Biochemist: The binder covers an exposed strand of thioredoxin from Actinomycetes, along with nearby helices that run toward the C-terminus.

The target sequence is: MTMTLDNHDETVKDGIVLIDFWAEWCGPCKRFGPVFEKVSAANEDAVFAKVDTEDQQELAAKYGVTSIPTLVIYRDGIPVFGQPGALPESALTDVLGQVRELDMEQTRAQYEEQLKEAGRA

The starting binder, a 69-residue miniprotein, is: QPPALGIDGNVRAYLEDGKIYVEFFKKISDDYYRAKVFHLKKSGKYDFVKYAYYEYKDGQYYFLSEEKQ

Folding the sequences together gives this model.
Amino acid sequence: MTMTLDNHDETVKDGIVLIDFWAEWCGPCKRFGPVFEKVSAANEDAVFAKVDTEDQQELAAKYGVTSIPTLVIYRDGIPVFGQPGALPESALTDVLGQVRELDMEQTRAQYEEQLKEAGRA
Amino acid sequence: QPPALGIDGNVRAYLEDGKIYVEFFKKISDDYYRAKVFHLKKSGKYDFVKYAYYEYKDGQYYFLSEEKQ
Repeated sequence: MTMTLDNHDETVKDGIVLIDFWAEWCGPCKRFGPVFEKVSAANEDAVFAKVDTEDQQELAAKYGVTSIPTLVIYRDGIPVFGQPGALPESALTDVLGQVRELDMEQTRAQYEEQLKEAGRA
Repeated sequence: QPPALGIDGNVRAYLEDGKIYVEFFKKISDDYYRAKVFHLKKSGKYDFVKYAYYEYKDGQYYFLSEEKQ
């Protein structure tokens, strides 16, 4: 799906959502795109969303995206993975598997505790 | 501004040796940040790993040192 500033919050609040920040001029993004789509076809229970950073500059800025591709993964409204750079198919599949196995009650509690400690909650 | 894990985030998470590590950044002073680094376990527990210290410069973090417990 195409993610925008307008649909971001509703999209990420429930379930597993993967976000690929990309741009047409970005060679590595164009190589990662097919990997992202292939994993999407094998994981239809998750939302695979793409943010065109040229079109969605405010959303990219809110994420502090300074290099692309950047991959972010949410589960139940909690961001649980986020790094610059592409992943190979096996690594993306592995991360997604780990995200599926998370105890989200504990993960949410830990995330919120650490945000508070860092002065962000 | 720190790299993001979500909107307005100062958190990032990366894959290393098959494990997800999560870093929570805290500003120490101008251009100097501490990352509190955890291993995110399947139980949802954040197992503390280390503190890592970074210089923030030109929109990027540059590793300076680390402090393991």

Structural biologist: Every structure here is computed, and each effect on binding is inferred from those models rather than measured. Each variant is compared with the parent sequence, the best design so far.

Biochemist: Take Q to M at position 1 with F to L at position 24. Binder Q1 has no steady contact, while F24 packs against target Y111, Q114 and L115. Is this variant predicted to bind better?

Structural biologist: No, worse, and it has no reliable placement. Leucine may cover that helical surface less well than an aromatic ring, though either replacement could be responsible.

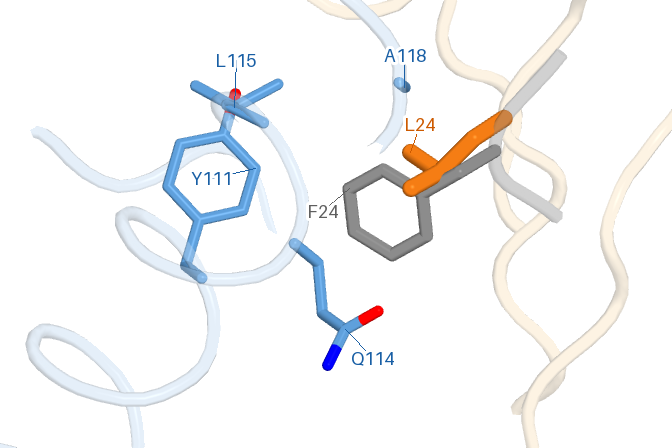
F to L at position 24 near target Y111, Q114 and L115, with the old side chain gray, the new one orange and target residues blue. These views use one predicted model apiece and draw its polar contacts as dashes; the description keeps to bonds found in a majority of the models.

Biochemist: Consider A to L at position 13 with L to P at position 40. Binder A13 touches target F81 and pairs its backbone with G82; binder L40 touches target L102. Would the modelled complex be more or less stable?

Structural biologist: Far less stable, with no dependable pose. Leucine might crowd the backbone pairing, and proline might disrupt the binder's third strand.

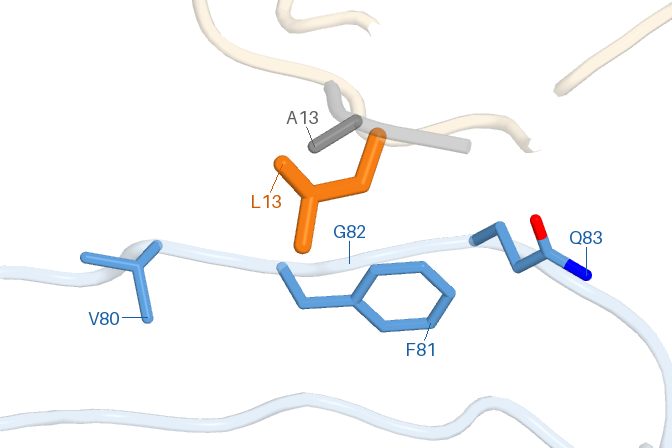
A to L at position 13, overlaid on the parent's pose, near target F81 and G82.

Biochemist: Does K to R at position 26 compromise predicted binding? The lysine, on the second strand, grazes target E117 and A118.

Structural biologist: No, it matches the parent sequence, which stays. Arginine only brushes target A118, so exchanging these positive side chains apparently adds little here.

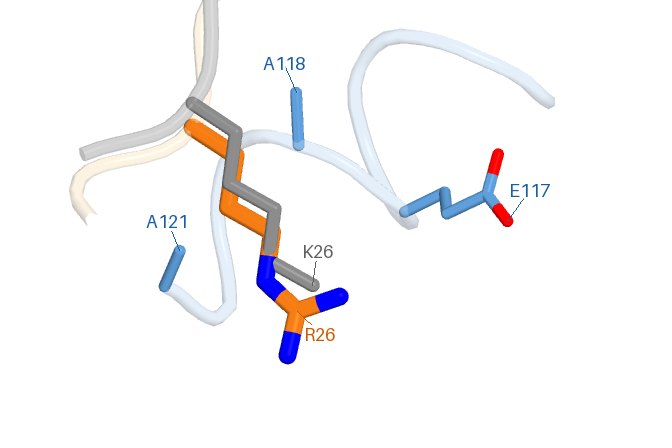
K to R at position 26 beside target E117 and A118.

Biochemist: What about P to V at position 3 with L to Y at position 40? Binder P3 skims target Y63 and G64, and L40 meets target L102. Is binding expected to be less or more avid?

Structural biologist: Much less avid, and the placement is uncertain. Valine could loosen the N-terminal loop, or tyrosine could be too bulky beside target L102.

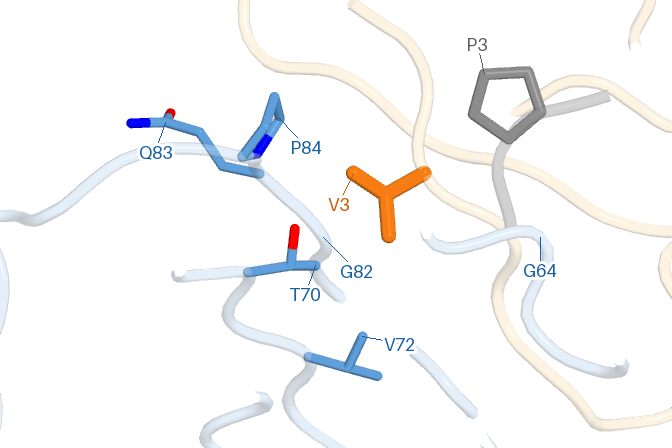
P to V at position 3 near target G64, T70 and Q83.

Biochemist: Does A to K at position 13 with K to M at position 45 give better predicted affinity? Binder A13 lies against target F81 and G82, while K45 hardly reaches target Q106 and Q110.

Structural biologist: No, far poorer, with no trustworthy pose. Both larger residues at position 13 accompany losses, suggesting limited room, but neither comes alone.

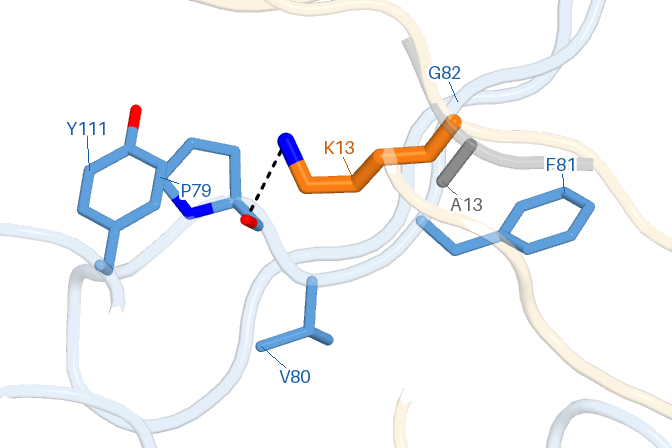
A to K at position 13 near target V80, F81 and G82.

Biochemist: Binder K42, in a loop, packs and forms a salt bridge with target E101, and its backbone bonds to target D103. Is K to N at position 42 a predicted improvement?

Structural biologist: No, neither better nor worse, so lysine stays. Asparagine keeps the packing and backbone hydrogen bond, suggesting that the lost salt bridge contributes little.

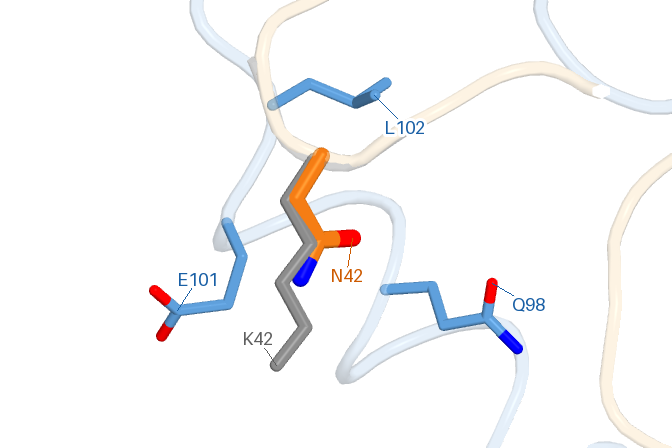
K to N at position 42 near target E101 and L102.

Biochemist: Its neighbor S43 lightly touches target D103 and Q106. Is S to A at position 43 predicted to make the better binder?

Structural biologist: No, a far worse one, without a reliable pose. Such faint contacts don't explain that; perhaps the hydroxyl helps shape the binder's loop.

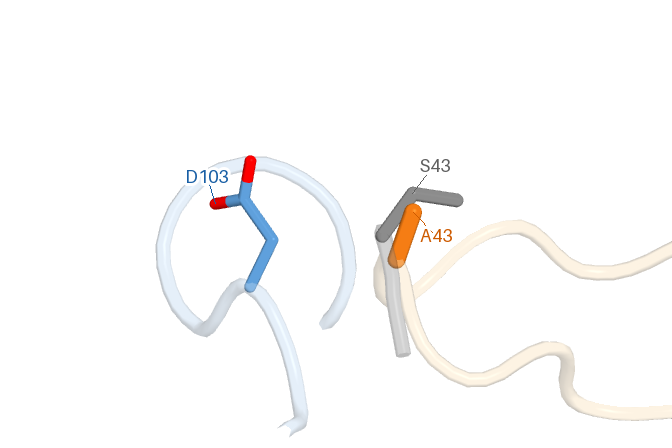
S to A at position 43 beside target D103.

Biochemist: Suppose we combine P to Y at position 2 with L to F at position 5. In the N-terminal loop, P2 grazes target R120 and L5 rests on target P79, F81 and G82. Is the computed complex more or less stable?

Structural biologist: About equally stable, so neither is kept. Binder Y2 finds no steady partner and F5 retains only target G82, while binder G44 gains a backbone hydrogen bond to target T107. These shifts may offset each other.

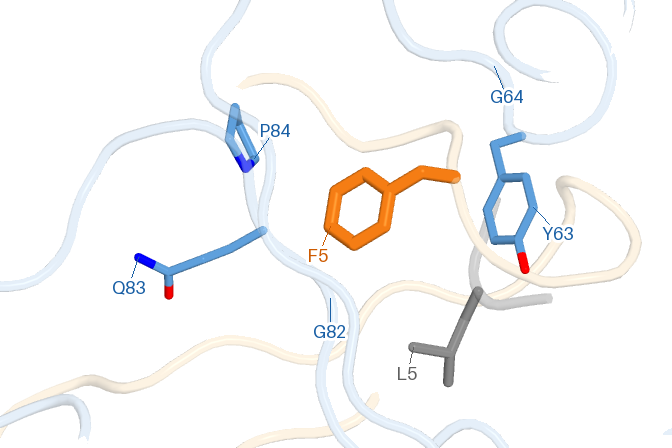
L to F at position 5, with the old binder overlaid on the new pose, near target Y63 and G82.

Biochemist: Binder I20, on the second strand, contacts target F81 and Q98. Does I to L at position 20 compromise modelled binding?

Structural biologist: No, it matches the parent sequence, which we retain. Leucine keeps target Q98 but loses F81, while binder A13 gains target V80. Either hydrophobic isomer seems to fit.

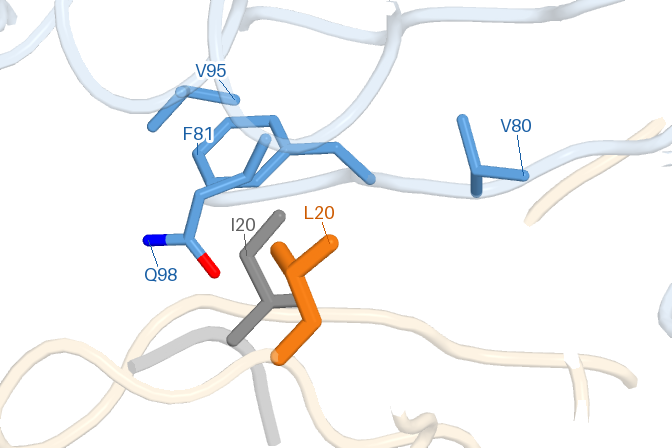
I to L at position 20 near target F81 and Q98.

Biochemist: Take F to Y at position 38 with G to H at position 44. Binder F38 packs against target Q114; G44 lies lightly against target L102, D103, Q106, T107 and Q110. Less or more avid, by prediction?

Structural biologist: Far less avid, with no convincing placement. Histidine may not fit where glycine approaches so many residues, though tyrosine's hydroxyl could also matter.

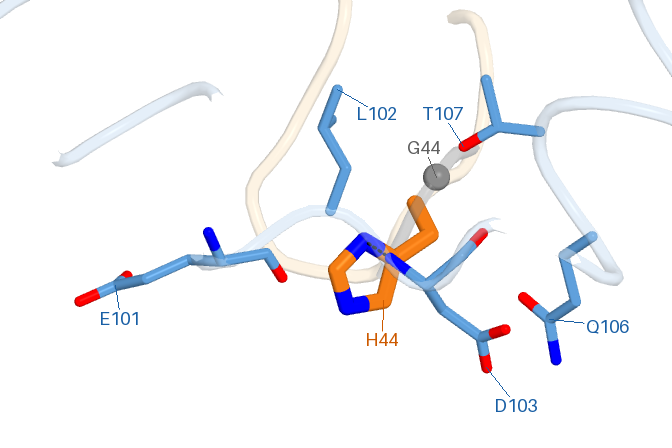
G to H at position 44 near target L102, D103 and T107.

Biochemist: Binder L15, on the first strand, packs against target F81, A91 and V95, with a backbone hydrogen bond to Q83. Does L to G at position 15 give better predicted affinity?

Structural biologist: Yes, better, and this becomes the parent sequence. Glycine pairs its backbone with target G82; binder V11 gains target P79, and A13 gains target P79 and V80. Binder Y14, G18 and I20 lose contacts with target Q83, Q98 and F81, respectively. Removing the side chain may let the two strands settle together more favorably.

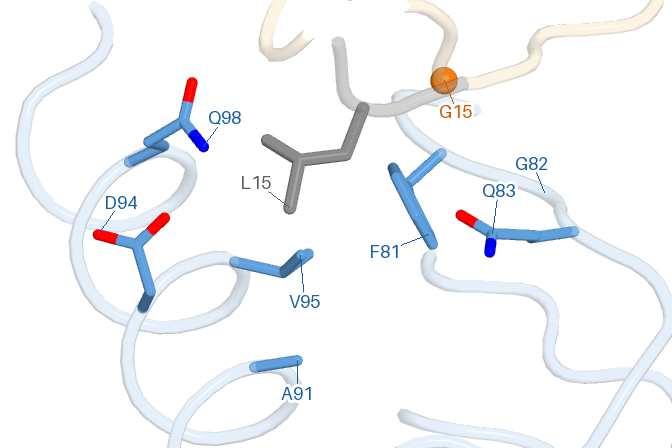
L to G at position 15 near target F81, G82, Q83 and V95.

Biochemist: Now P to L at position 2 with A to N at position 4. In this parent, P2 has no steady contact and A4 touches target G64. Does the model show improved binding?

Structural biologist: Yes, and both are carried forward. Binder L2 packs against target Q83, N4 pairs its backbone with target Y63, and P3 gains target T70, G82 and Q83. Binder I7 leaves target Y63, and V11 and A13 leave target P79. The loop seems better seated, though neither replacement can be credited alone.

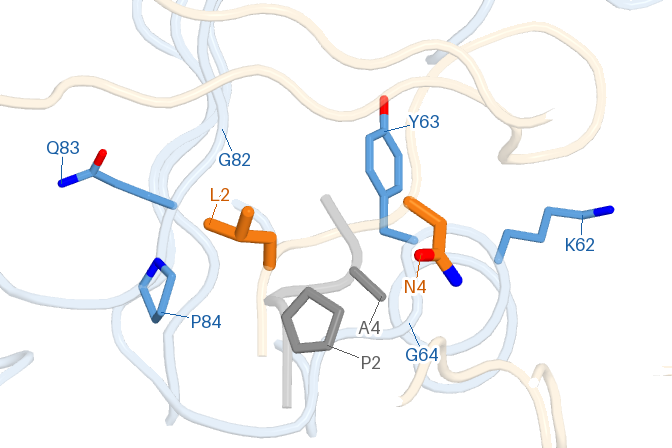
P to L at position 2 and A to N at position 4 near target Y63, G64 and Q83.

Biochemist: Is F to L at position 25 with K to R at position 26 predicted to bind better? Binder F25 grazes target A118, and K26 now packs against it.

Structural biologist: No, far worse, with no dependable pose. Arginine is tolerated in the starting design, so suspicion falls on the leucine.

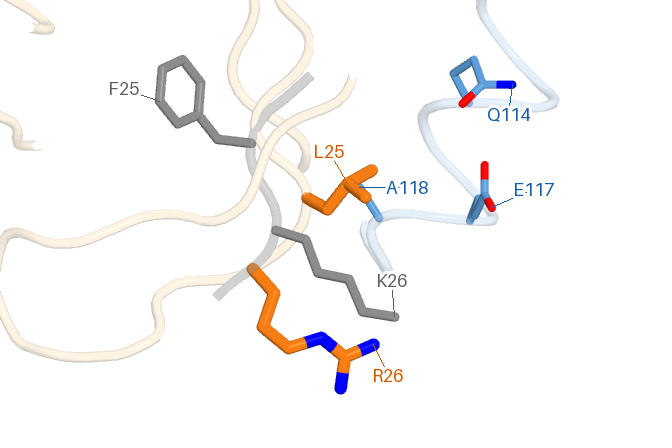
F to L at position 25 and K to R at position 26, overlaid on the parent's pose, near target E117 and A118.

Biochemist: And K to R at position 26 with K to H at position 45? The first lysine rests on target A118; the second skims target Q106 and Q110. How does predicted stability compare?

Structural biologist: It is about equal, so the parent sequence stands. Histidine packs against target Q106, while arginine only brushes target E117 and A118, perhaps an even trade.

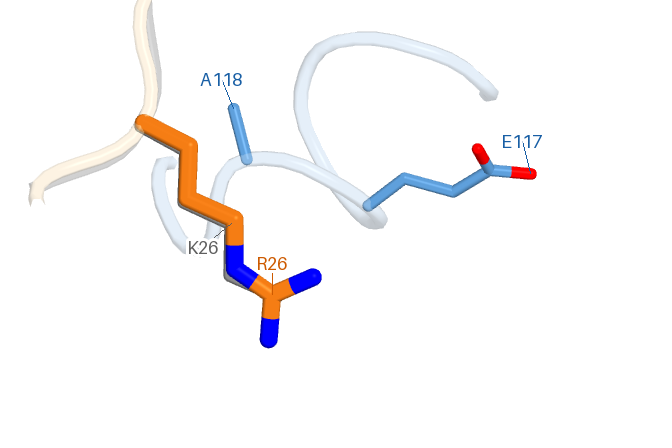
K to R at position 26 near target E117 and A118.

Biochemist: Does F to L at position 25 alone compromise predicted binding, given the ring's light contact with target A118?

Structural biologist: Yes, severely, and no reliable placement emerges. This replacement is enough to account for the paired variant's loss. The ring may support the binder's own fold, since its target contact explains little.

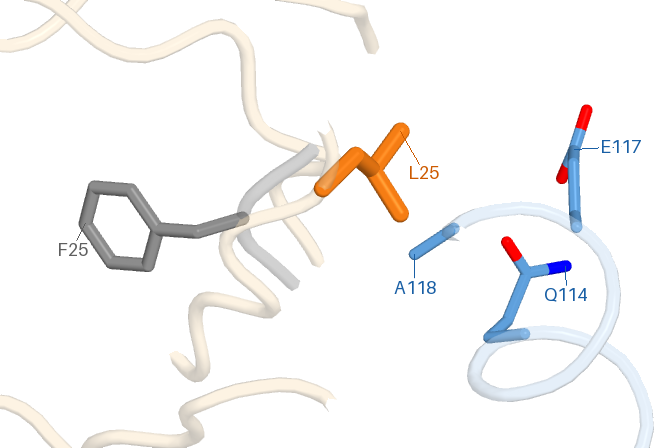
F to L at position 25, overlaid on the parent's pose, near target Q114, E117 and A118.

Biochemist: Binder Y62, on the fifth strand, has no steady target contact. With Y to E at position 62, is binding expected to be less or more avid?

Structural biologist: Equally avid, and tyrosine stays. Glutamate makes no steady contact either, so its charge is probably too distant to matter.

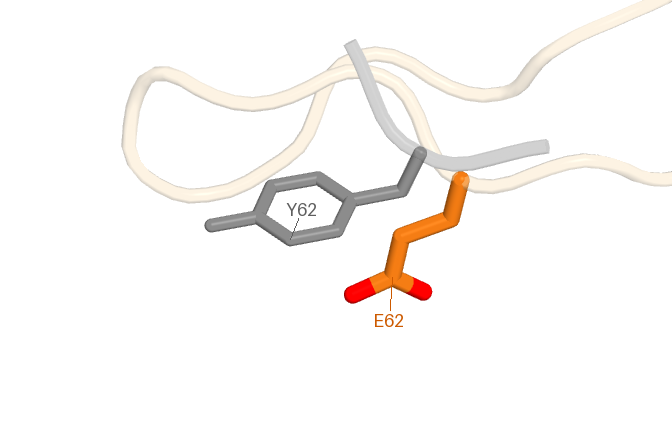
Y to E at position 62, with no target residue close enough to draw.

Biochemist: Does K to R at position 26 with F to L at position 48 give better computed affinity? Binder K26 rests on target A118; F48, on the fourth strand, has no steady contact.

Structural biologist: Yes, better, and both enter the parent sequence. Arginine packs against target A118 and R120 and hydrogen-bonds to the R120 backbone. Binder P3 gains target Y63, Y46 gains target T107, and K36 hydrogen-bonds to target Q114, while D8 loses a salt bridge with target R120. Binder L48 has no steady contact, but arginine brings no gain in its other variants, so leucine may help indirectly by adjusting the sheet.

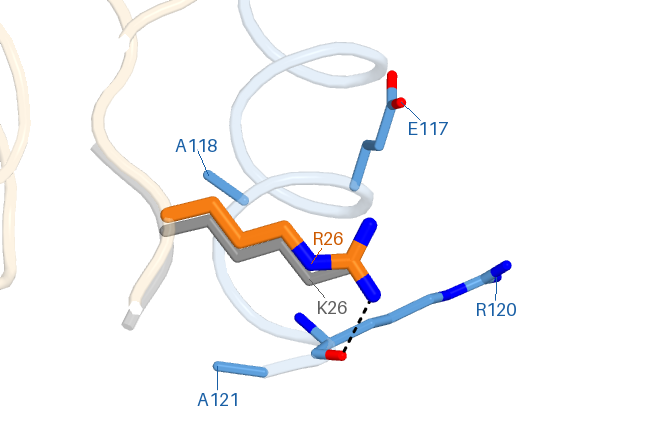
K to R at position 26 near target A118 and R120.

Biochemist: Consider L to H at position 40 with S to H at position 43. Binder L40 now packs against target V80 and L102, while S43 grazes target D103 and Q106. Is that a predicted improvement?

Structural biologist: No, a large regression, with an uncertain pose. Polar histidine probably suits that hydrophobic patch poorly, but losing serine alone is already costly in an earlier parent, so the blame is unresolved.

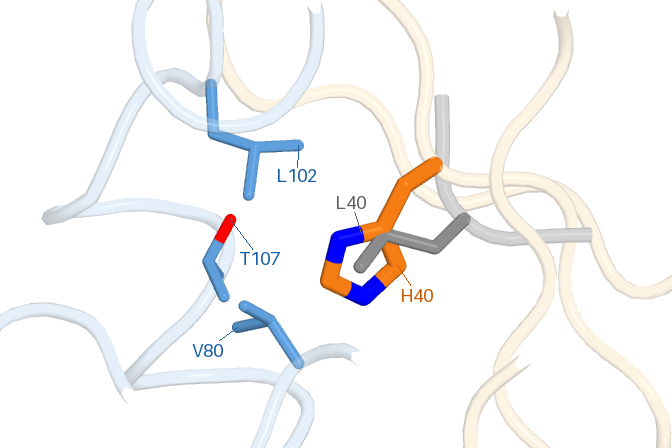
L to H at position 40 near target V80, L102 and T107.

Biochemist: Which design comes out best?

Structural biologist: The one carrying L2, N4, G15, R26 and L48. It has a confidently modelled interface and is predicted to bind far better than the start.

Its sequence is: QLPNLGIDGNVRAYGEDGKIYVEFFRKISDDYYRAKVFHLKKSGKYDLVKYAYYEYKDGQYYFLSEEKQ

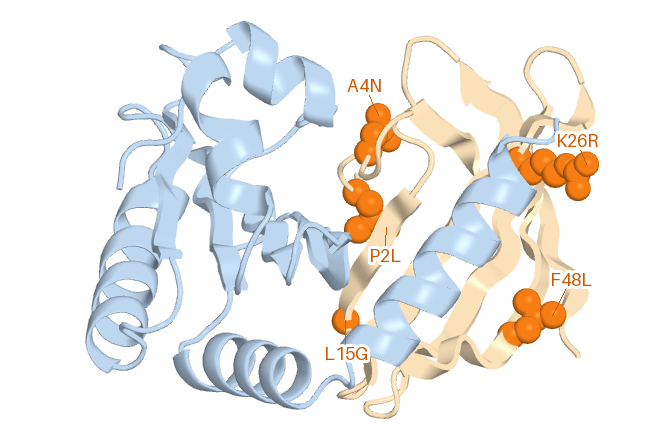
The whole final complex, with the target pale blue, the binder pale orange and side chains differing from the start as orange spheres.

Biochemist: So what does this target want from a binder?

Structural biologist: The predictions favor small residues at binder positions 13 and 15, with backbone hydrogen bonds to target G82 and Q83. Ahead of that strand, they favor nonpolar L2, P3 and L5 over the surface around target Y63, V72 and Q83, with N4 bonding through its backbone.

Against the target's C-terminal helix, the favored design places aromatic F24, F38 and Y46, with K36 pairing with target E117. It keeps aliphatic side chains at 20 and 40, facing target Q98 and the V80 and L102 patch. Arginine at 26 is favored in combination with leucine at 48, while the charge at 42 appears dispensable.

The clearest things to avoid are leucine at 25 and alanine at 43, each costly alone despite little target contact. Larger residues at 13 or 44, leucine at 24, valine at 3, and proline or polar rings at 40 also look unfavorable, though that evidence comes only from paired replacements.